An arginine on a loop of the target, a bacterial DNA base-flipping protein, stood out at this site: in the starting model it formed salt bridges with three aspartates of a 78-residue minibinder. All structures and binding effects described here were computed, and none was measured.

Target sequence: MDNHDSFPQRVYQIVAAIPEGYVTTYGEIAALAGSPRAARQVGGVLKRLPEGSRLPWHRVVNRQGVISLTGPDLQRQRQALLSEGVMVSGDGHIDMLRYRWRY

Starting binder: QFNFEEEEILSDEELEELAEELGLDDDDLADADIMIDSAEKTMSEDETIREIIRQGRKYGNLAKAKYAVDKFRRKRAQ

Modelled complex:
Amino acid sequence: MDNHDSFPQRVYQIVAAIPEGYVTTYGEIAALAGSPRAARQVGGVLKRLPEGSRLPWHRVVNRQGVISLTGPDLQRQRQALLSEGVMVSGDGHIDMLRYRWRY
Amino acid sequence: QFNFEEEEILSDEELEELAEELGLDDDDLADADIMIDSAEKTMSEDETIREIIRQGRKYGNLAKAKYAVDKFRRKRAQ
Repeated sequence: MDNHDSFPQRVYQIVAAIPEGYVTTYGEIAALAGSPRAARQVGGVLKRLPEGSRLPWHRVVNRQGVISLTGPDLQRQRQALLSEGVMVSGDGHIDMLRYRWRY
Repeated sequence: QFNFEEEEILSDEELEELAEELGLDDDDLADADIMIDSAEKTMSEDETIREIIRQGRKYGNLAKAKYAVDKFRRKRAQ
């Protein structure tokens, strides 16, 4: 990868490109950012986003299509996805065959 | 079965060895880190451990739960 943006900047660019109504995974973002083994680092980048960020981090879930957050944070992400037309079970599960971003 | 009772605090190296022994990949590790950070915002130490175990049982991934509990205890010991 010849992109000279920092890894967090590459993650931001990829997350910003996820269309409404779709989701992707930490590992897929890592691969697209040129570091396919860096899923943990993607999680860390998104965790450090400031409160009120307009970046659609709510469209990022784990490999199984489950929201990794718990309690109130899970419900906040779930509601954001529901508002975009992504069906999410009460416990945070998403049908990845239907909703996975295909760029 | 997995033992979730605390017997010793693992080092960072021991945690990496545990992850390898349990067959966890980078996505599992990312998920564990995020789950720990989210739970401890609103939960006590004991509640956090119980929530990690509950999710591991619910989604059938007790290996990830074992790793997450041991990592959380390491984090709290620091």

That arginine was the target's Arg63, and binder helix 2 supplied most of the interface. Each design was made from the current lead, initially the starting binder.

## Design 1: Asp27Tyr and Asp28Tyr

Both helix 2 aspartates paired with target Arg63, and Asp27 also hydrogen-bonded to the backbone of target Gly27. The tyrosines were predicted to be severely damaging. No reliable binding mode emerged, probably because bulky neutral rings replaced compact charged partners for the arginine.

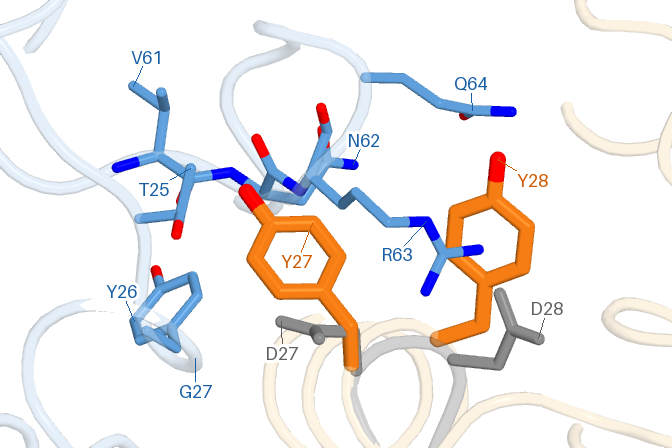
Asp27Tyr and Asp28Tyr overlaid on the earlier pose near target Gly27 and Arg63, with old side chains gray, new ones orange and target residues blue. In every panel, a dashed line is a polar contact in that particular model; the text goes by what most predictions agree on, which may be fewer bonds.

## Design 2: Glu16Asp and Asp33Ile

Binder Glu16 (helix 1) and Asp33 (helix 2) each formed a salt bridge with target Arg40. The edits were predicted to be tolerated, leaving the current lead in place. Asp16 made no steady contact, while Ile33 packed against Arg40 and binder Ile34 reached target Gly43. Added packing may have offset the lost charge pairs.

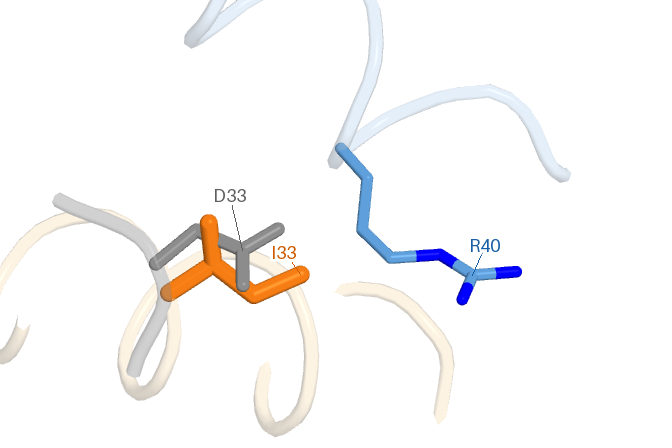
Asp33Ile beside target Arg40.

## Design 3: Asp26Ser and Ala30Lys

In helix 2, Asp26 rested against target Arg37, and Ala30 against target Ala39 and Arg40. This combination came out as very damaging in the prediction. The binder's placement became uncertain. A lysine might crowd and repel Arg40, although neither edit was tested alone.

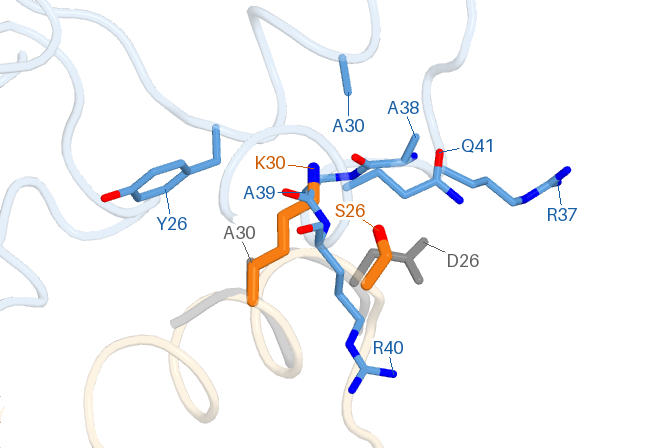
Asp26Ser and Ala30Lys on the earlier pose, near target Arg37, Ala39 and Arg40.

## Design 4: Met35Gln and Met43Gln

Binder Met35 in helix 2 only grazed target Ser68 and Thr70, and Met43 in the following loop brushed Thr70. The glutamines were predicted to be highly damaging, with no dependable complex. Such faint contacts do not explain this; perhaps the methionines supported the binder's own fold.

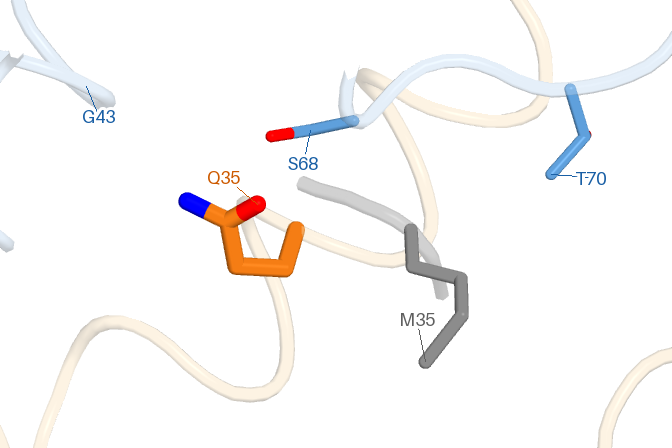
Met35Gln on the earlier pose, near target Ser68 and Thr70.

## Design 5: Asp37Gln and Ala39His

On helix 2, Asp37 paired with target Lys47, and the binder's Ala39 backbone hydrogen-bonded to target Thr70. Modelling rated the edits strongly damaging and left the docking unresolved. Either the lost charge or the larger histidine could have been responsible.

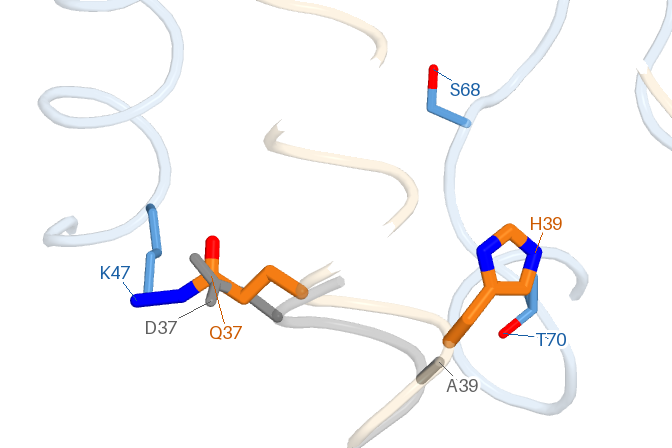
Asp37Gln and Ala39His with target Lys47, Ser68 and Thr70.

## Design 6: Asp26Val and Thr42Leu

At opposite ends of helix 2, Asp26 contacted target Arg37 and Thr42 lightly touched target Pro72. A very damaging effect was predicted. The binder found no convincing position, possibly because both helix ends preferred polar side chains.

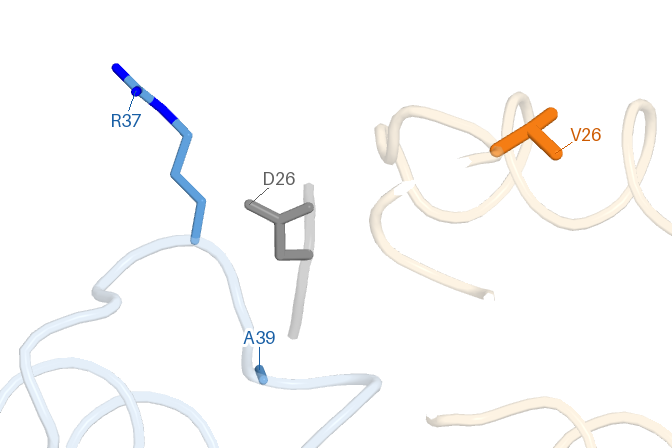
Asp26Val on the earlier pose, beside target Arg37 and Ala39.

## Design 7: Ile9Glu and Glu13Ala

Neither binder Ile9, in a loop, nor Glu13, in helix 1, touched the target consistently. The prediction was neutral, so these tolerated edits were not kept. The replacements also lacked steady contacts, which likely explains the indifference.

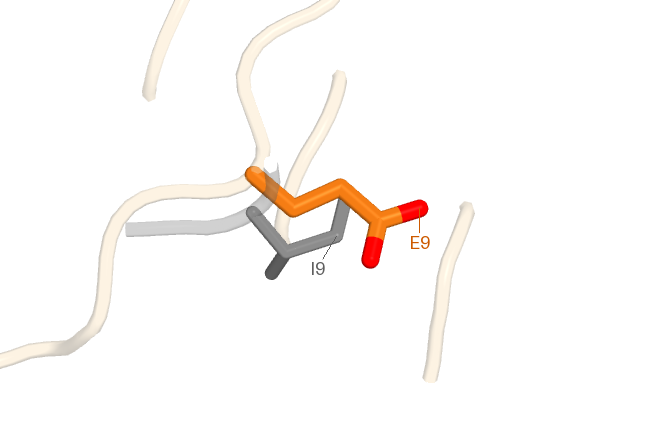
Ile9Glu, with no target residue close enough to draw.

## Design 8: Asp28Gln and Asp37Gln

These helix 2 aspartates formed salt bridges with target Arg63 and Lys47, respectively. Swapping both for glutamine was predicted to be damaging. No trustworthy arrangement resulted. Glutamine can hydrogen-bond but lacks charge, suggesting that polarity alone was insufficient at one or both positions.

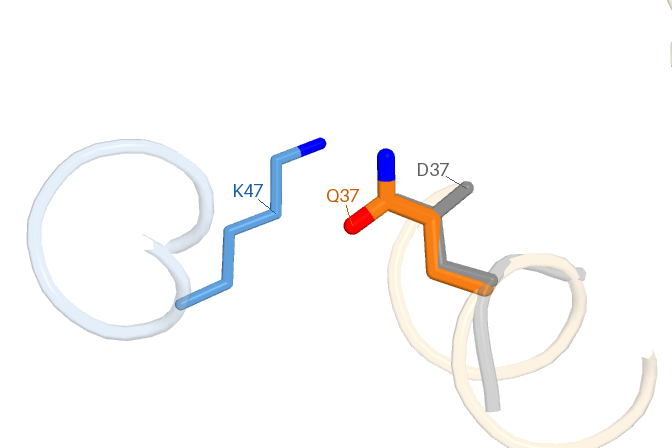
Asp37Gln beside target Lys47.

## Design 9: Asp26Ser and Asp27Glu

Binder Asp26 lay against target Arg37, while Asp27 engaged target Gly27 and Arg63. The pair was predicted to be advantageous and became the current lead.

Ser26 hydrogen-bonded to the backbones of target Arg37 and Ala39. Glu27 kept the aspartate's interactions, adding a hydrogen bond to the target's Arg63 backbone and packing against its Ala39, although binder Glu16 lost its bridge to target Arg40. A small hydroxyl beside a longer acid plausibly fitted this stretch of backbone better. The result also cast suspicion on Ala30Lys in design 3.

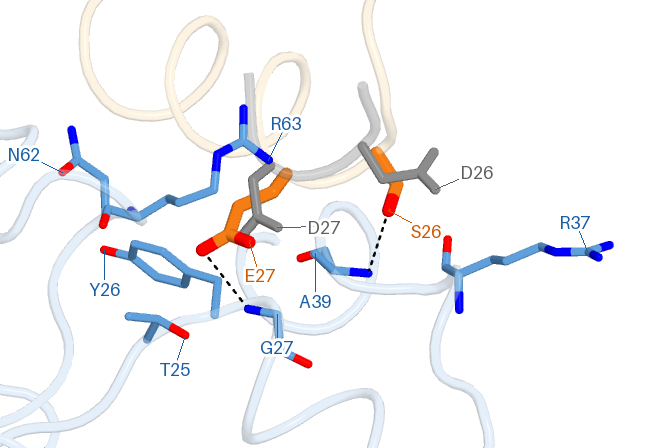
Asp26Ser and Asp27Glu among target Gly27, Arg37, Ala39 and Arg63.

## Design 10: Ala30Lys and Lys41Asn

Along helix 2, Ala30 sat against target Arg40 and Lys41 paired with target Asp73. The computed effect was severely damaging, and the complex was poorly defined. This second setback with Lys30 suggested a poor match for the arginine, though the lost salt bridge could also have mattered.

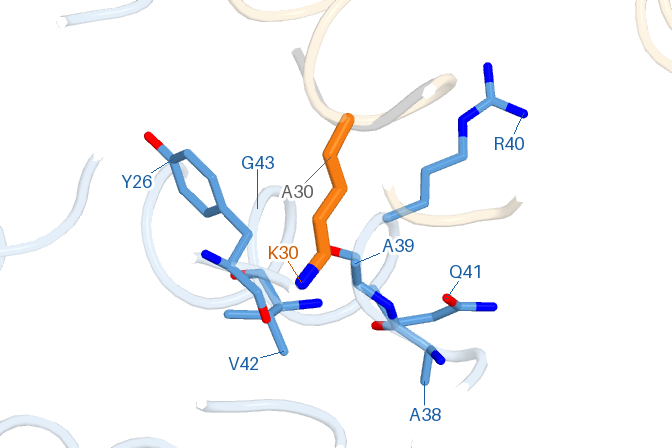
Ala30Lys on the earlier pose, near target Ala39 and Arg40.

## Design 11: Asp28Pro and Ser38Lys

Binder Asp28 paired with target Arg63, while Ser38 touched target Leu69 and hydrogen-bonded to target Thr70 and Asp73. These edits were predicted to be highly damaging. New contacts could not be assigned reliably. Proline removes a charge and a backbone hydrogen-bond donor, and lysine may have overfilled the serine's space.

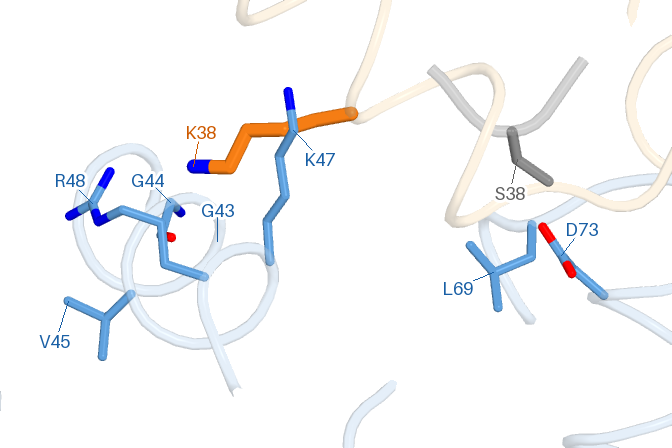
Ser38Lys on the earlier pose, near target Lys47, Leu69 and Asp73.

## Design 12: Glu17Arg and Gln55Ser

Glu17 in binder helix 1 had no stable target contact, and Gln55 in helix 3 just brushed target Thr70. Predicted to be advantageous, both edits joined the current lead.

Neither new residue held a target contact. Elsewhere, binder Glu16 regained target Arg40, and Glu27 traded its hydrogen bond to the target's Arg63 backbone for one to Thr25, also packing against target Tyr26. The benefit may have been indirect, and the contacts do not show which edit caused it.

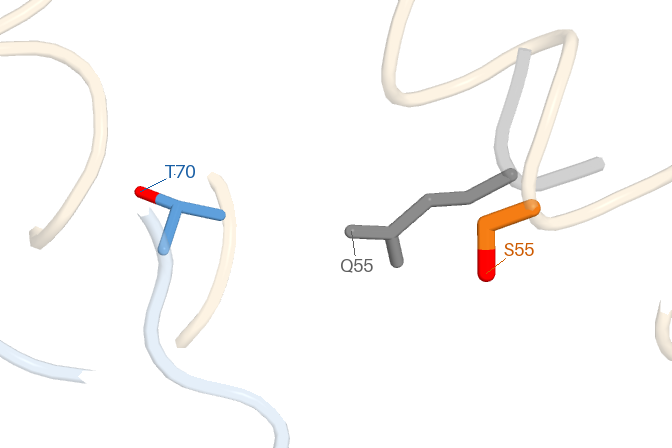
Gln55Ser near target Thr70.

## Design 13: Asp31Glu and Tyr59Asn

Binder Asp31 (helix 2) hydrogen-bonded to target Asn62 and Ser68. Tyr59 (helix 3) lay against target Val66 and His93 and hydrogen-bonded to target Asp91. The prediction was strongly damaging, with no settled binding mode. The longer acid may have overshot its partners, or asparagine may have failed to replace the ring's packing.

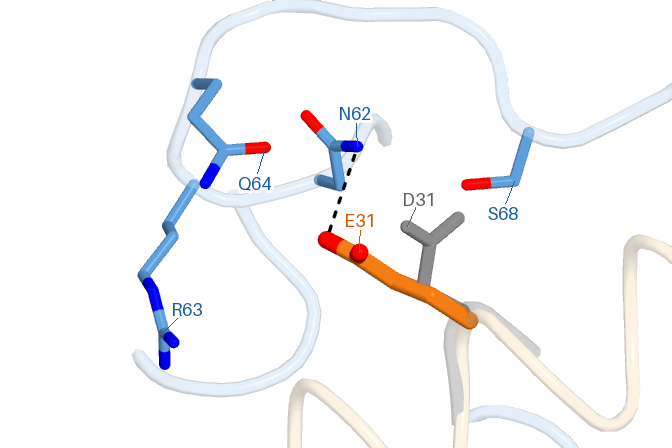
Asp31Glu with target Asn62 and Ser68.

## Design 14: Asp31Leu and Lys64Tyr

Binder Asp31 linked target Asn62 and Ser68, whereas Lys64 in helix 4 scarcely reached target Asn62 and Gln64. Together the edits were modelled as very damaging. Placement was unreliable. Leucine's side chain cannot hydrogen-bond, which offers a likely cause without clearing the tyrosine.

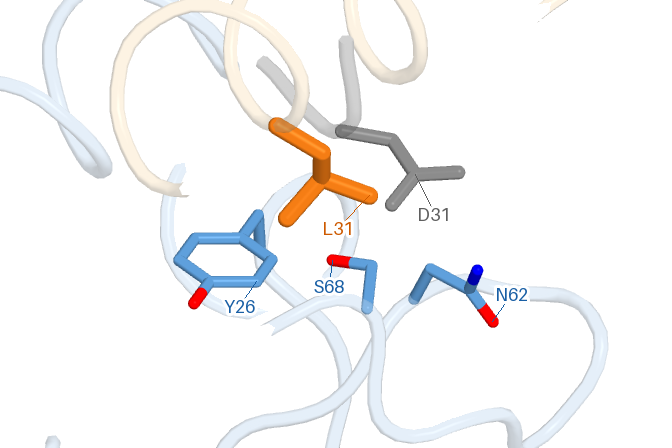
Asp31Leu among target Tyr26, Asn62 and Ser68.

## Design 15: Glu27Ser and Arg54Tyr

Binder Glu27 contacted target Thr25, Tyr26, Gly27, Ala39 and Arg63, and Arg54 in helix 3 paired with target Asp91. Replacing them was predicted to be severely damaging.

Ser27 made only glancing contacts, and binder Ser26 lost a backbone hydrogen bond with target Arg40. Tyr54 packed against Asp91 and hydrogen-bonded to it, and binder Glu51 reached target Thr70. These gains apparently could not make up for the lost glutamate network and Arg54 salt bridge.

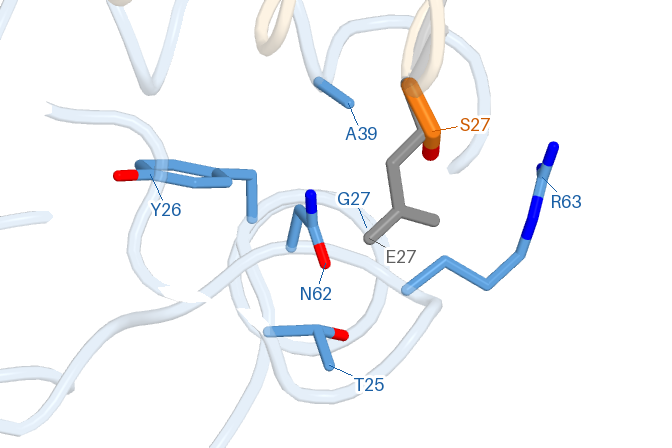
Glu27Ser near target Gly27, Ala39 and Arg63.

## Design 16: Glu27Tyr and Arg54His

The same binder residues, with their bridges to target Arg63 and Asp91, were exchanged for aromatic ones. The computed outcome was highly damaging, and no credible complex formed. With small and large neutral replacements both faring poorly, position 27 probably needed its charge, though a second edit accompanied each.

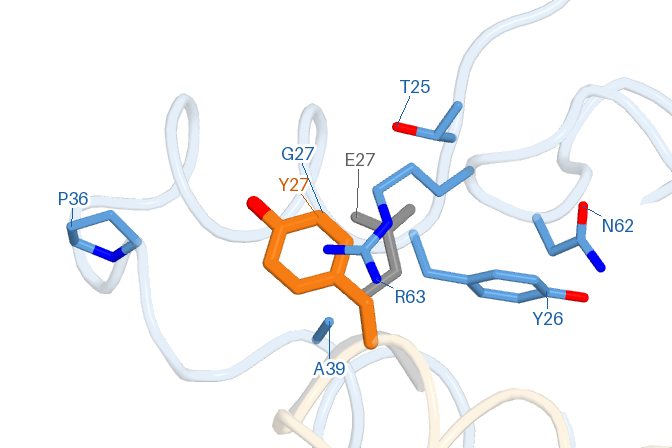
Glu27Tyr near target Thr25, Tyr26 and Arg63.

## Design 17: Tyr59Ile and Tyr67Ala

Binder Tyr59 contacted target Val66, Asp91 and His93, while Tyr67 in helix 4 hydrogen-bonded to target Arg40. Losing both rings was predicted to be strongly damaging. The binder's orientation became uncertain, suggesting that one or both tyrosines braced the interface alongside helix 2.

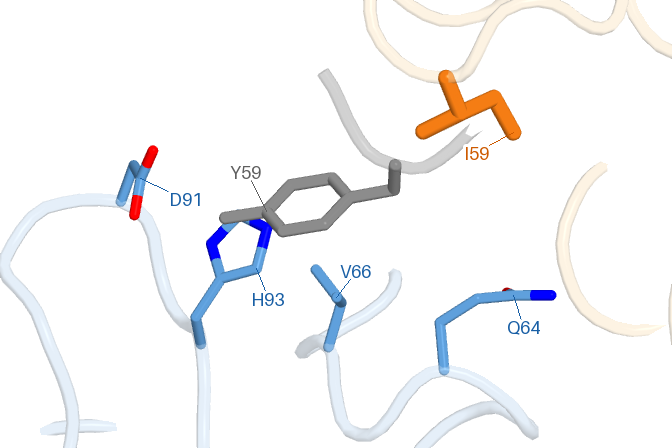
Tyr59Ile with target Val66, Asp91 and His93.

## Design 18: Glu16Asp and Asp70Ser

Binder Glu16 paired with target Arg40, and Asp70 in helix 4 had no lasting target contact. This design was predicted to be advantageous and took over as the current lead.

Neither replacement touched the target steadily, but binder Glu27 recovered its hydrogen bond to the target's Arg63 backbone. As in design 2, the Glu16 bridge seemed dispensable. The contacts at the edited positions do not explain the gain.

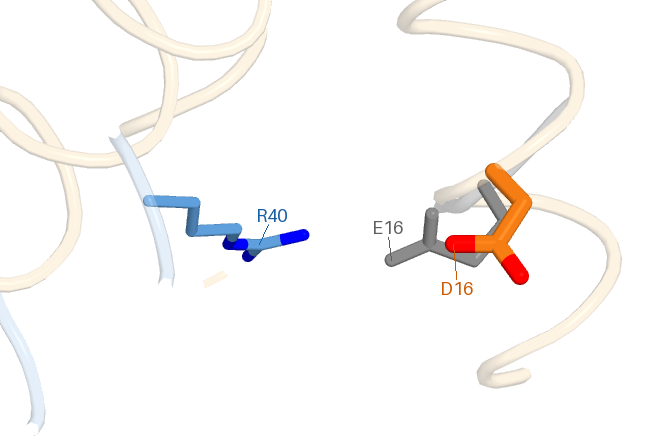
Glu16Asp near target Arg40.

## What the predictions favored

The best design overall was design 18: QFNFEEEEILSDEELDRLAEELGLDSEDLADADIMIDSAEKTMSEDETIREIIRSGRKYGNLAKAKYAVSKFRRKRAQ

It carried Glu16Asp, Glu17Arg, Asp26Ser, Asp27Glu, Gln55Ser and Asp70Ser, and was predicted to be far better than the start, with a confidently modelled interface.

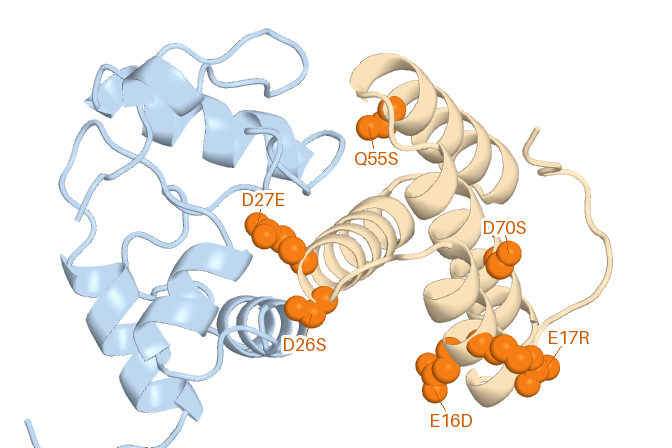
The final complex, with the target pale blue, the binder pale orange and side chains that differ from the start as orange spheres.

The predictions favored acids in and just before binder helix 2: Asp25, Glu27 and Asp28 around target Arg63, a short Asp31 between target Asn62 and Ser68, and Asp37 facing target Lys47. Small hydroxyl side chains at binder positions 26 and 38 suited the target's backbone. Binder Ile34 and Tyr59 supplied packing, Lys41 paired with target Asp73, and Tyr67 hydrogen-bonded to target Arg40.

Since the edits came in pairs, these individual preferences remain inferences. The models argued against neutralizing binder positions 27, 28, 31 or 37, placing lysine at 30 or 38, or replacing the Met35/Met43 or Tyr59/Tyr67 pairs. They allowed more freedom at 9 and 13, and in the salt bridges from 16 and 33 to target Arg40.